# Designing a two-helix binder for a rhodanese domain

The target is a rhodanese domain-containing protein from Candidatus Pelagibacterales, perhaps one domain of it. The binder is an 83-residue minibinder.

Target: MSEIFNIPSEKIKDFLNDNSNSVVLDVRTEEEWNGVGRPDAESLNSKTLFISLLLGPDRKKNENFVKEFLDKKISKKDNVLIICRSGVRSMAAAKLLQEQGYKNLINISDGFEGNPATGEGWKKSNLPCK

Starting binder: QASAFSFESADDLVLLIMAYERYMDQFRRKFERLQNALEDEDEEEEREEESRELIAELRQQYRNYQREFQARLFEFFDRQQHQ

This is the structural model for those sequences.
């Protein structure tokens, strides 16, 4: 399957409950993780991975993004739900991992902090945070 | 000299991401300010209706940029396939 699906945060709990072999990948910056908060997919019987796509306030490319993800040894059969602030970085990250042969890529389209088009975001959707 | 290679560089991809993230963040901040204004109990009914209309316009603009970003992103990777 070559399509990248979008789902809003309000559907994530049901998705993870129905799909036990799933991980959540947060591609925001370290400053965002520490200052805004973090998703806690472990409380939903899943796994949260933290690998920045762009680094720091200058949004410099993380040259090691793909390598860092491959080193996590996530099966290409697993669902990878990707989140950023509002859905832009996470879609790009999904395309990069699709080029590596991952077939079950899902963009969390409203992100952690929400956006006008798709929803309130993970933080405001009654989902666990840490 | 416009070759397919001009869209394959990592810098071109990063610039695309940064441009759309900035635009979408600006619209998100405008949206949040207008939503907060609607929660103001002192607003006149006519001004509340005008604010709802402006919010709907911002939401549509955000959807348009989101669609445009996805199209340009997919085009970037499709051009890499036709090398």

Every structure here is computed, and so is every verdict on binding: each rests on how a structure prediction model rates the interface, and nothing is measured.

What does the site look like? On the target, V88, M91, A92 and K95 line a helix, with R89 beside them. Loops around it supply L54, R59, K61, R85 and the stretch from E113 to A117. The surface is greasy in the middle, with several positive charges near it.

How does the starting binder meet it? Two binder helices lie across the site. On helix 1, I17 sits by target R89 and A92, while E21 and D25 face target arginines. On helix 2, Y62 covers N115, P116 and A117, and F69, L73, F74 and F77 run along the target helix.

Each candidate below carries two replacements, made in the best design so far. Only a candidate predicted to bind better takes over that role; otherwise its replacements are dropped.

## E21D and R28K

Problem: On helix 1, E21 forms salt bridges with target R59 and R89 and rests against V88 and R89. R28 lies near R85, a like charge, and touches P116. Does the E21D, R28K candidate outperform the best design so far at binding?

Solution: No, it is predicted to underperform by a wide margin. D21 now pairs with R85 instead, and K28 hydrogen-bonds to the backbone of E113. Binder L13 and M24 lose their contacts with L96 and V88. Aspartate keeps the charge but is shorter, which may be why it no longer reaches the same arginines; the effect of R28K can't be separated.

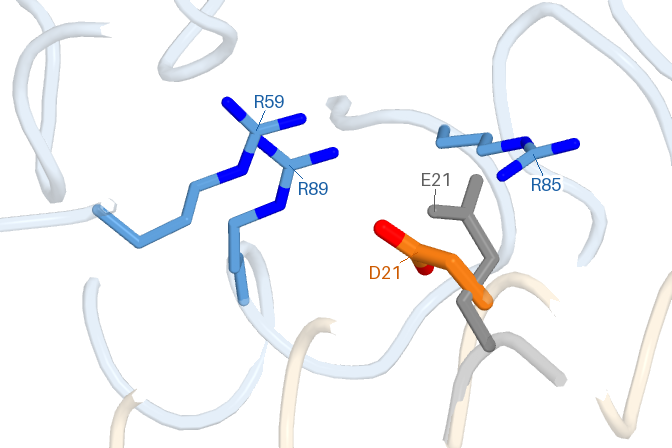
Close-up of E21D, with the old side chain gray, the new one orange and target residues R59, R85 and R89 blue; the old binder is laid onto the new pose. Only one of the repeated predictions is pictured each time, with dashes for its possible hydrogen bonds; the text goes by what most predictions agree on, which may be fewer bonds.

## Y20E and Y62M

Problem: Y20, on helix 1, only grazes target V88. Y62, on helix 2, lies against N115, P116 and A117. What do Y20E and Y62M do to the strength of the complex?

Solution: They are predicted to weaken it greatly. The model no longer places the binder on the target with confidence, so there are no new contacts to read. One likely factor is the loss of two aromatic rings, one of them resting on a proline, but the pair leaves the blame undivided.

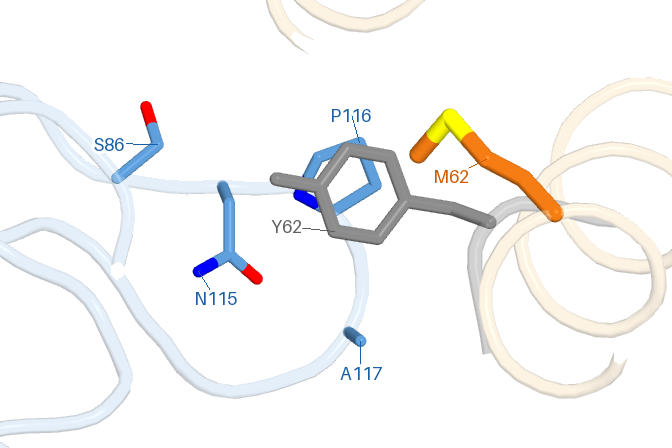
Close-up of Y62M near target residues S86, N115, P116 and A117, with the variant laid onto the earlier design's pose.

## I17M and F74I

Problem: I17, on helix 1, packs against target R89 and A92. F74, on helix 2, packs against K95. If I17M and F74I were adopted, would they be worth keeping for binding purposes?

Solution: No, binding is predicted to decline sharply with them. The docked position becomes too uncertain to interpret. Both replacements stay hydrophobic, so greasiness alone does not seem to be enough; shape may matter too, though which position matters more is unknown.

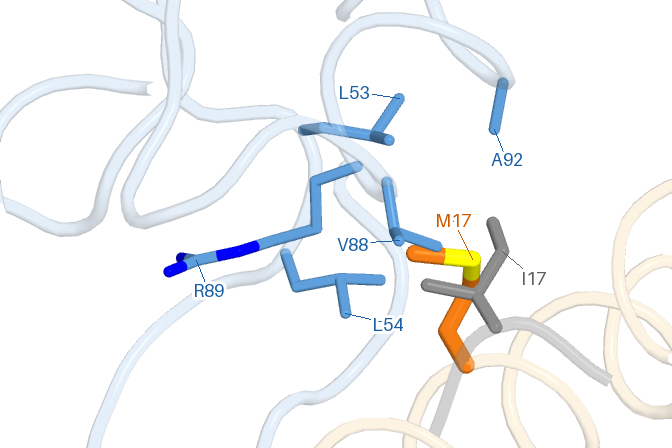
Close-up of I17M near target residues L53, L54, V88, R89 and A92.

## Y62W and R63K

Problem: Y62 covers target N115, P116 and A117, and its neighbor R63 rests on A117. Claim: the Y62W, R63K candidate and the best design so far bind the target about equally. True or false?

Solution: False; the candidate is predicted to bind much worse. Again no trustworthy placement emerges. Tryptophan is aromatic but bulkier than tyrosine, so it may not fit the same space. R63K keeps its charge, yet its share of the result remains open.

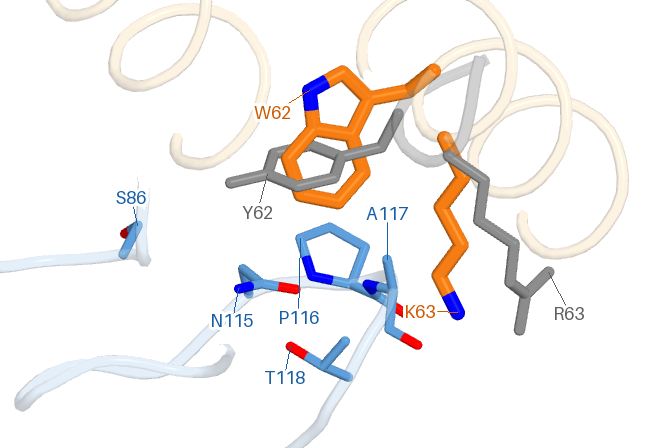
Close-up of Y62W and R63K near target residues S86, N115, P116, A117 and T118, with the variant laid onto the earlier design's pose.

## F31W and F69I

Problem: F31, toward the end of helix 1, touches target P116. F69, on helix 2, packs against V88 and M91. Does the F31W, F69I candidate outperform the best design so far?

Solution: No, it is predicted to fall far short. The model loses confidence in where the binder sits. At F69, isoleucine is hydrophobic but lacks the flat ring, which may cost contact with V88 and M91; F31W could contribute as well.

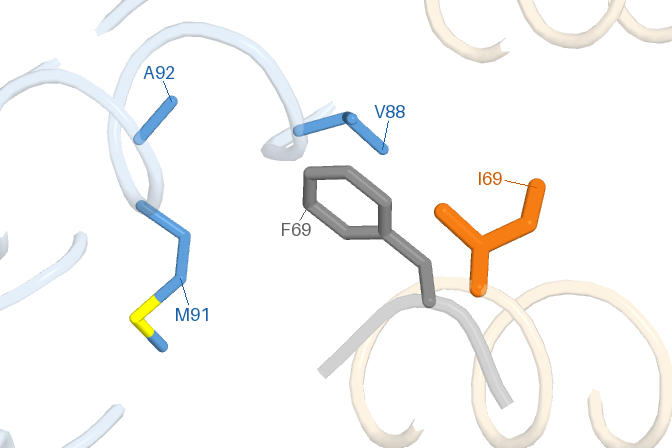
Close-up of F69I near target residues V88, M91 and A92.

## F69K and L73H

Problem: F69 packs against target V88 and M91. One turn along helix 2, L73 packs against M91, A92 and K95. What do F69K and L73H do to the strength of the complex?

Solution: They are predicted to weaken it severely, and no reliable pose remains. The likely reason is polarity: lysine brings a charge, and histidine a polar ring, to places where the target offers mostly hydrophobic surface. The two effects are not separated.

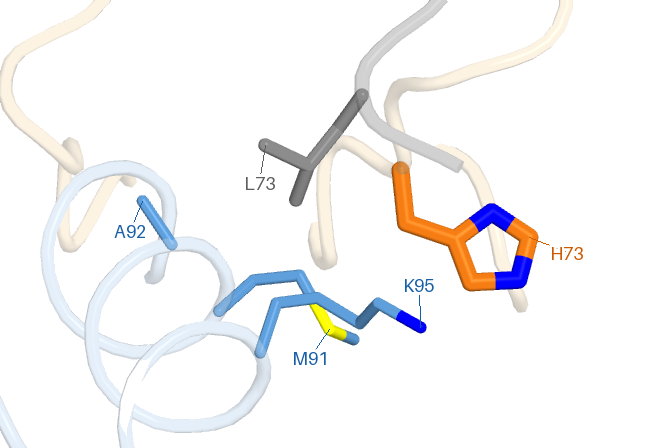
Close-up of L73H near target residues M91, A92 and K95, with the variant laid onto the earlier design's pose.

## Q66L and F69L

Problem: Q66, on helix 2, makes only faint contact with target S86, S109, N115, A117 and T118. F69 packs against V88 and M91. If Q66L and F69L were adopted, would binding gain from them?

Solution: No, binding is predicted to drop heavily. The binder's position can't be assigned with confidence. Leucine at 69 is greasy but not aromatic, so the missing ring is a plausible cause, with Q66L as a second suspect.

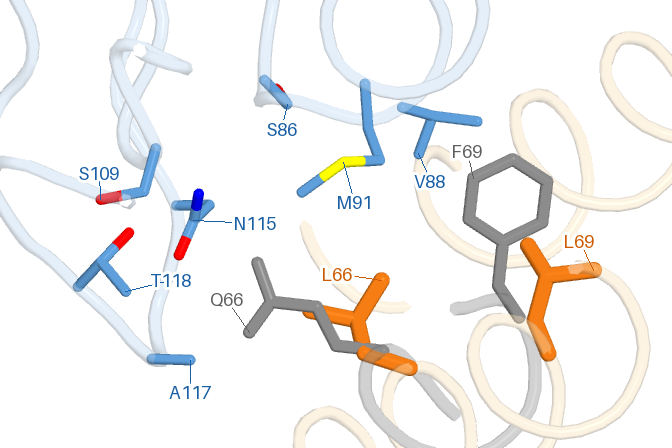
Close-up of Q66L and F69L near target residues S86, V88, M91, S109, N115, A117 and T118, with the variant laid onto the earlier design's pose.

## V14T and Y20I

Problem: V14, on helix 1, packs against target L54 and K61, and Y20 just brushes V88. Claim: the V14T, Y20I candidate and the best design so far bind about equally. True or false?

Solution: False; the candidate is predicted to bind worse. T14 keeps L54 but loses K61, while I20 now packs on V88. R28 gains hydrogen bonds to S86 and the backbone of G114 but leaves P116, and F69 and Q70 both lose M91. Threonine's added polarity may suit this greasy spot less well, though the losses on helix 2 could matter as much.

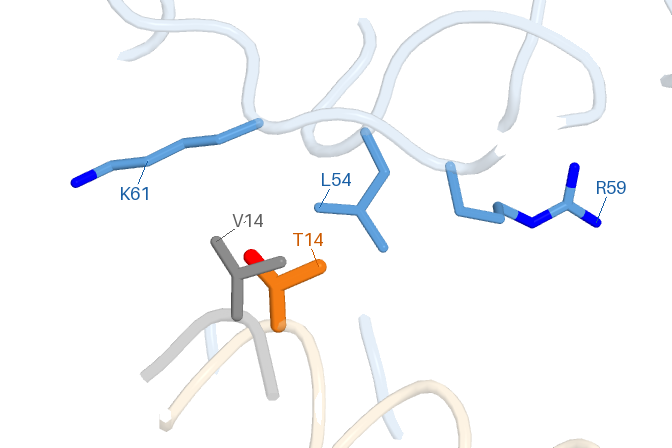
Close-up of V14T near target residues L54, R59 and K61.

## M18N and Q66Y

Problem: M18, on helix 1, packs against target R59. Q66, on helix 2, has only faint contact with S86, S109, N115, A117 and T118. Does the M18N, Q66Y candidate outperform the best design so far?

Solution: Yes, it is predicted to outperform it, so both replacements are carried forward. N18 hydrogen-bonds to the backbone of R59. Y66 packs on G87 and V88 and hydrogen-bonds to N107 and the backbone of G87. L13 gives up L96. Tyrosine offers both a ring and a polar group, which probably suits this mixed surface, but the gain belongs to the pair.

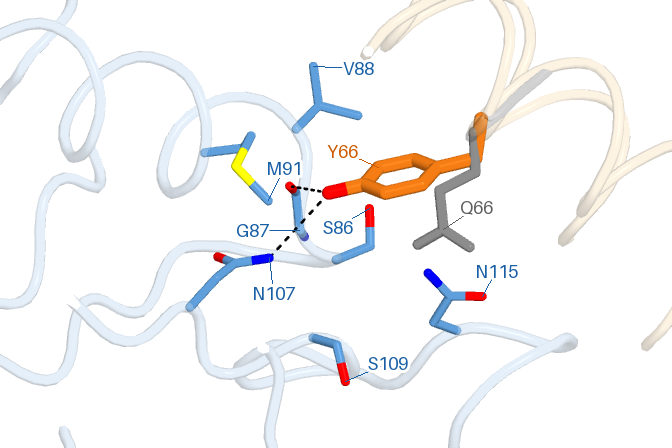
Close-up of Q66Y near target residues S86, G87, V88, M91, N107, S109 and N115.

## R59K and Q70M

Problem: Binder R59, on helix 2, packs on target P116 and hydrogen-bonds to its backbone. Q70 packs on M91. What do R59K and Q70M do to the strength of the complex?

Solution: They are predicted to weaken it. K59 has no steady contact with the target, while M70 reaches V88 as well as M91. On helix 1, N18 and Y20 gain packing on R59 and V88, but I17 loses A92 and E21 loses its packing on V88 and R89. The contacts don't show which replacement is responsible.

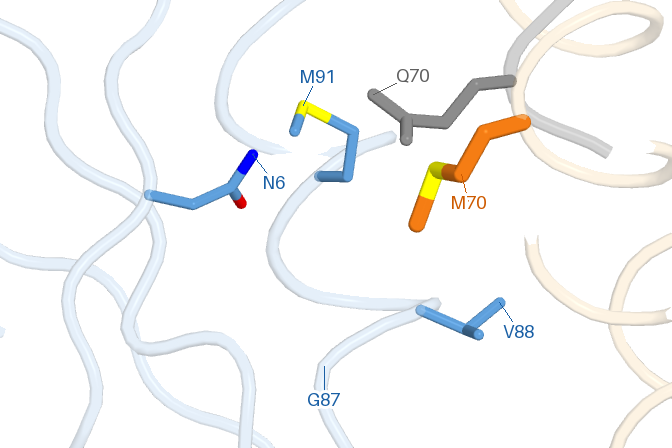
Close-up of Q70M near target residues N6, G87, V88 and M91.

## K30E and R63L

Problem: K30, on helix 1, has no steady contact with the target. R63, on helix 2, packs against A117. If K30E and R63L were adopted, would they be worth keeping?

Solution: Not especially; binding is predicted to barely change. E30 still touches nothing steadily, and L63 still packs on A117. A small, uncharged neighbor like A117 probably asks for little more than some side-chain bulk.

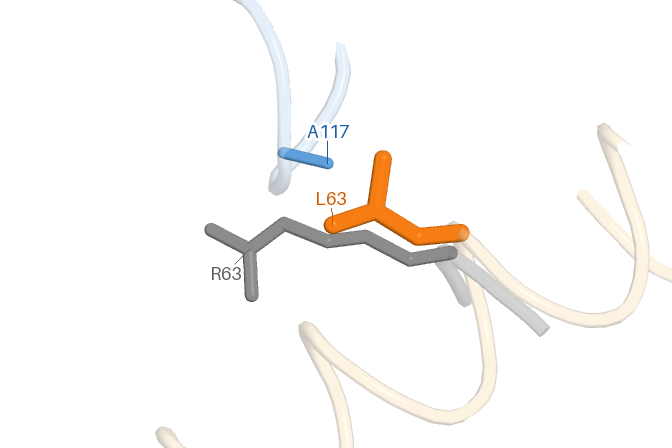
Close-up of R63L near target residue A117.

## R59N and R63Y

Problem: Binder R59 packs on target P116 and hydrogen-bonds to its backbone, and R63 packs on A117. Claim: the R59N, R63Y candidate and the best design so far bind about equally. True or false?

Solution: False; the candidate is predicted to bind worse. N59 only skims P116 and A117, and Y63 finds no steady partner. Asparagine is much shorter than arginine, which probably explains its weaker contact, but both positions lose ground together.

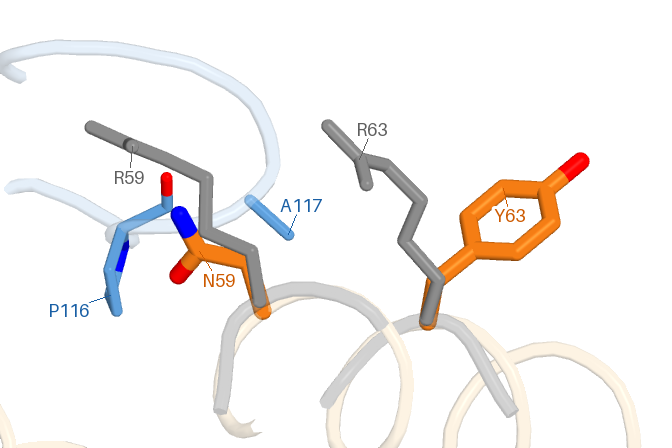
Close-up of R59N and R63Y near target residues P116 and A117.

## V14W and F74I

Problem: V14 packs against target L54 and K61. F74 now packs against M1, M91 and K95. Does the V14W, F74I candidate outperform the best design so far?

Solution: No, it is predicted to underperform. W14 adds L53 to its contacts, and R28 gains a hydrogen bond to S86, yet I74 hardly meets M1, E3 and K95, and I17 loses R89. The smaller, ringless side chain at 74 may give up more than the tryptophan adds.

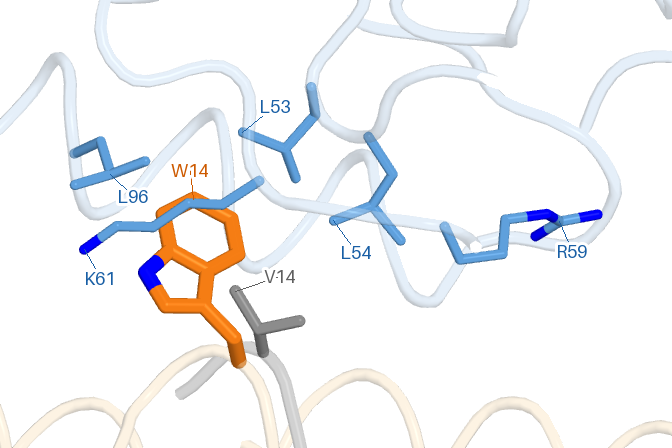
Close-up of V14W near target residues L53, L54, R59, K61 and L96.

## R59K and L73F

Problem: Binder R59 packs on target P116 and hydrogen-bonds to its backbone. L73 packs on M91, A92 and K95. What do R59K and L73F do to the strength of the complex?

Solution: They are predicted to strengthen it, and both are carried forward. The pose shifts. K59 has no steady contact, and F73 packs on M91 and A92. I17 moves from R89 and A92 to V88, N18 packs on R59, Y20 packs on S86, and V14 loses K61. A larger aromatic side chain at 73 plausibly suits the greasy target helix, but the shift and the paired replacement keep this uncertain.

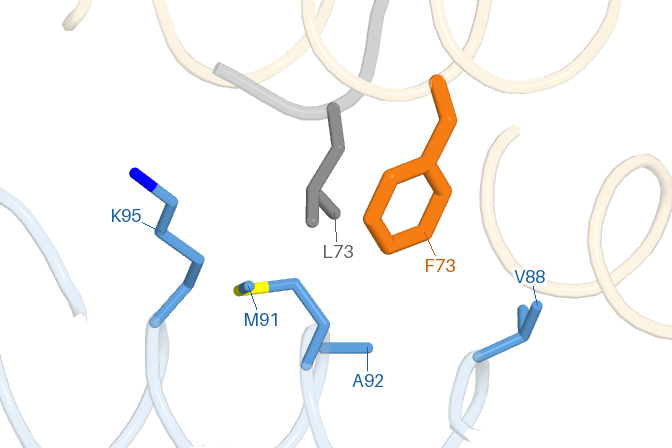
Close-up of L73F near target residues V88, M91, A92 and K95.

## Y66D and F74Y

Problem: In the shifted pose, Y66 hydrogen-bonds to target N115 and packs on A117, while F74 packs on M91 and K95. If Y66D and F74Y were adopted, would binding benefit?

Solution: No, binding is predicted to decline. D66 only grazes A117, and Y74 keeps M91 but loses K95. Y20 gains a hydrogen bond to N115 and gives up S86. Aspartate is small, charged and ringless, so it probably can't replace tyrosine's packing; F74Y may add to the loss.

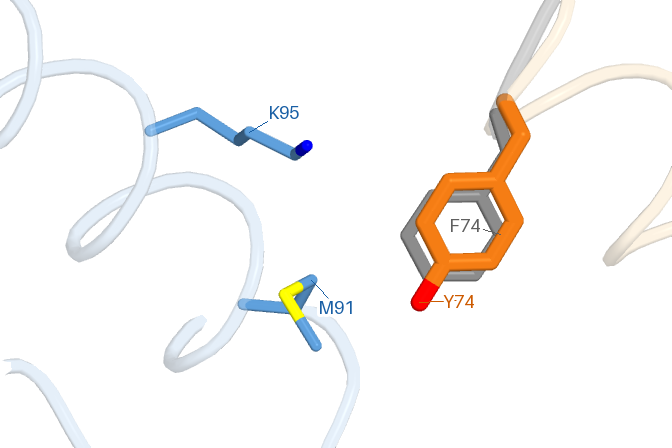
Close-up of F74Y near target residues M91 and K95.

## K30E and Q81L

Problem: Neither K30, on helix 1, nor Q81, in the loop after helix 2, steadily touches the target. Claim: the K30E, Q81L candidate and the best design so far bind about equally. True or false?

Solution: False; the candidate is predicted to bind much worse. E30 still has no steady contact, and L81 packs on E99. E21 trades its salt bridge with R85 for one with R59, N18 loses its hydrogen bond to the backbone of R59, and Y20 loses S86. These changes don't fully explain so large a drop.

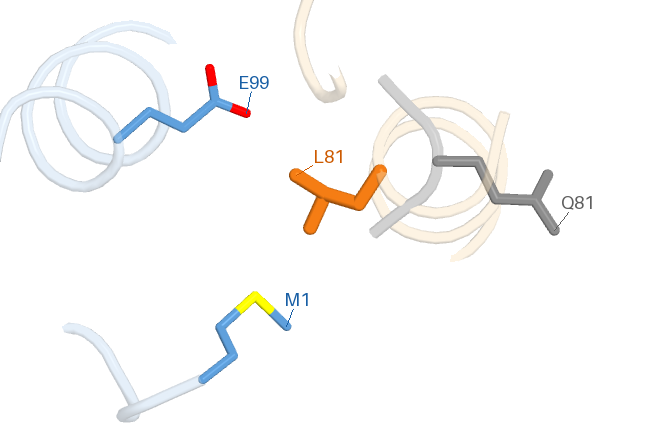
Close-up of Q81L near target residues M1 and E99.

## R29A and Y66F

Problem: R29, on helix 1, has no steady contact with the target. Y66 hydrogen-bonds to N115 and packs on A117. Does the R29A, Y66F candidate outperform the best design so far?

Solution: No, the two are predicted to perform alike. F66 loses the hydrogen bond but keeps A117. F7 gains packing on L53 and L96, and the backbone of E8 hydrogen-bonds to K61. The ring at 66 may matter more than its hydroxyl, although the new contacts elsewhere could be compensating.

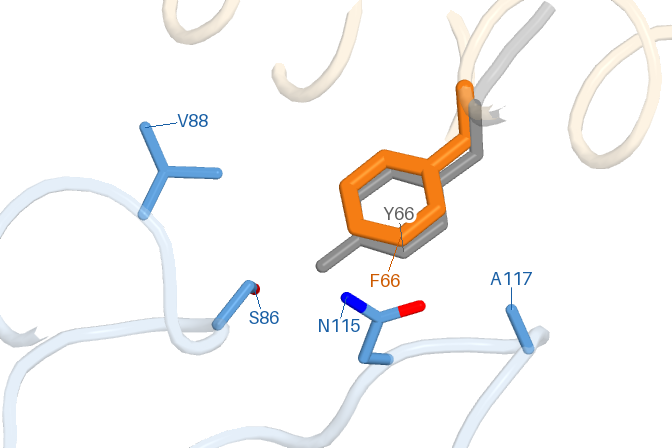
Close-up of Y66F near target residues S86, V88, N115 and A117.

## R28E and R63L

Problem: R28 lies near target R85, a like charge, but hydrogen-bonds to S86 and to the backbone of E113 and G114, and packs on E113. R63 packs on A117. What do R28E and R63L do to the strength of the complex?

Solution: Nothing notable, by prediction. E28 forms a salt bridge with R85 but now sits near E113, another negative charge, and L63 keeps A117. Reversing the charge seems to exchange one set of benefits and costs for another.

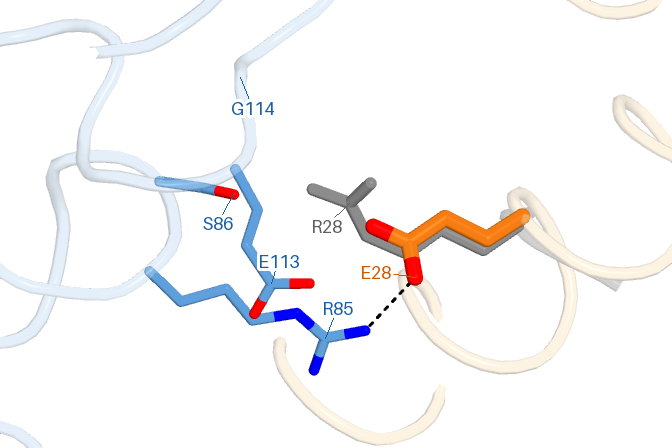
Close-up of R28E near target residues R85, S86, E113 and G114.

## The final design

Which design ends up on top? It is the one carrying M18N, Q66Y, R59K and L73F, predicted to bind better than the start, with a confidently modelled interface.

Final binder: QASAFSFESADDLVLLINAYERYMDQFRRKFERLQNALEDEDEEEEREEESRELIAELKQQYRNYYREFQARFFEFFDRQQHQ

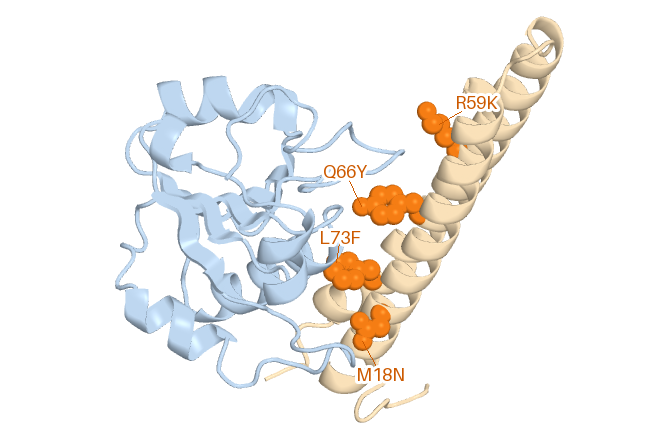
The whole final complex, with the target pale blue, the binder pale orange and the side chains that differ from the start shown as orange spheres.

## What does this target want from a binder?

Which positions carry the interface? The predictions favor an aromatic stripe on helix 2. F69 packs on target V88, F73 on M91 and A92, F74 on M91 and K95, and F77 on A92 and K95. Isoleucine, leucine and lysine at 69 all come with large predicted losses, and isoleucine or tyrosine at 74 with losses too, always alongside a second replacement. Phenylalanine at 73 arrives with a gain, histidine with a loss.

What suits the loop from N115 to A117? Tyrosine at 62 is the safest choice, since methionine and tryptophan both appear in much weaker candidates. At 66 an aromatic ring looks useful: tyrosine comes with a gain, phenylalanine holds level, and leucine and aspartate come with losses. Position 63 tolerates leucine in two separate candidates.

What does helix 1 need? Acids at 21 and 25 face the target's arginines, and glutamate looks preferable to the shorter aspartate at 21, though that rests on one paired test. Position 14 favors valine over threonine or tryptophan, again with partners involved. Asparagine at 18 can reach the backbone of R59. Position 28 appears to accept either charge.

What is best avoided? Polar or charged side chains facing V88, M91 and A92, and ringless stand-ins for the phenylalanines there. Caution also applies away from the contacts: K30E is neutral beside R63L, yet it accompanies a large loss beside Q81L, so Q81L is the likelier culprit, though not a proven one. R59K likewise appears in both a weaker and a stronger candidate, so its partner, and the pose, must matter.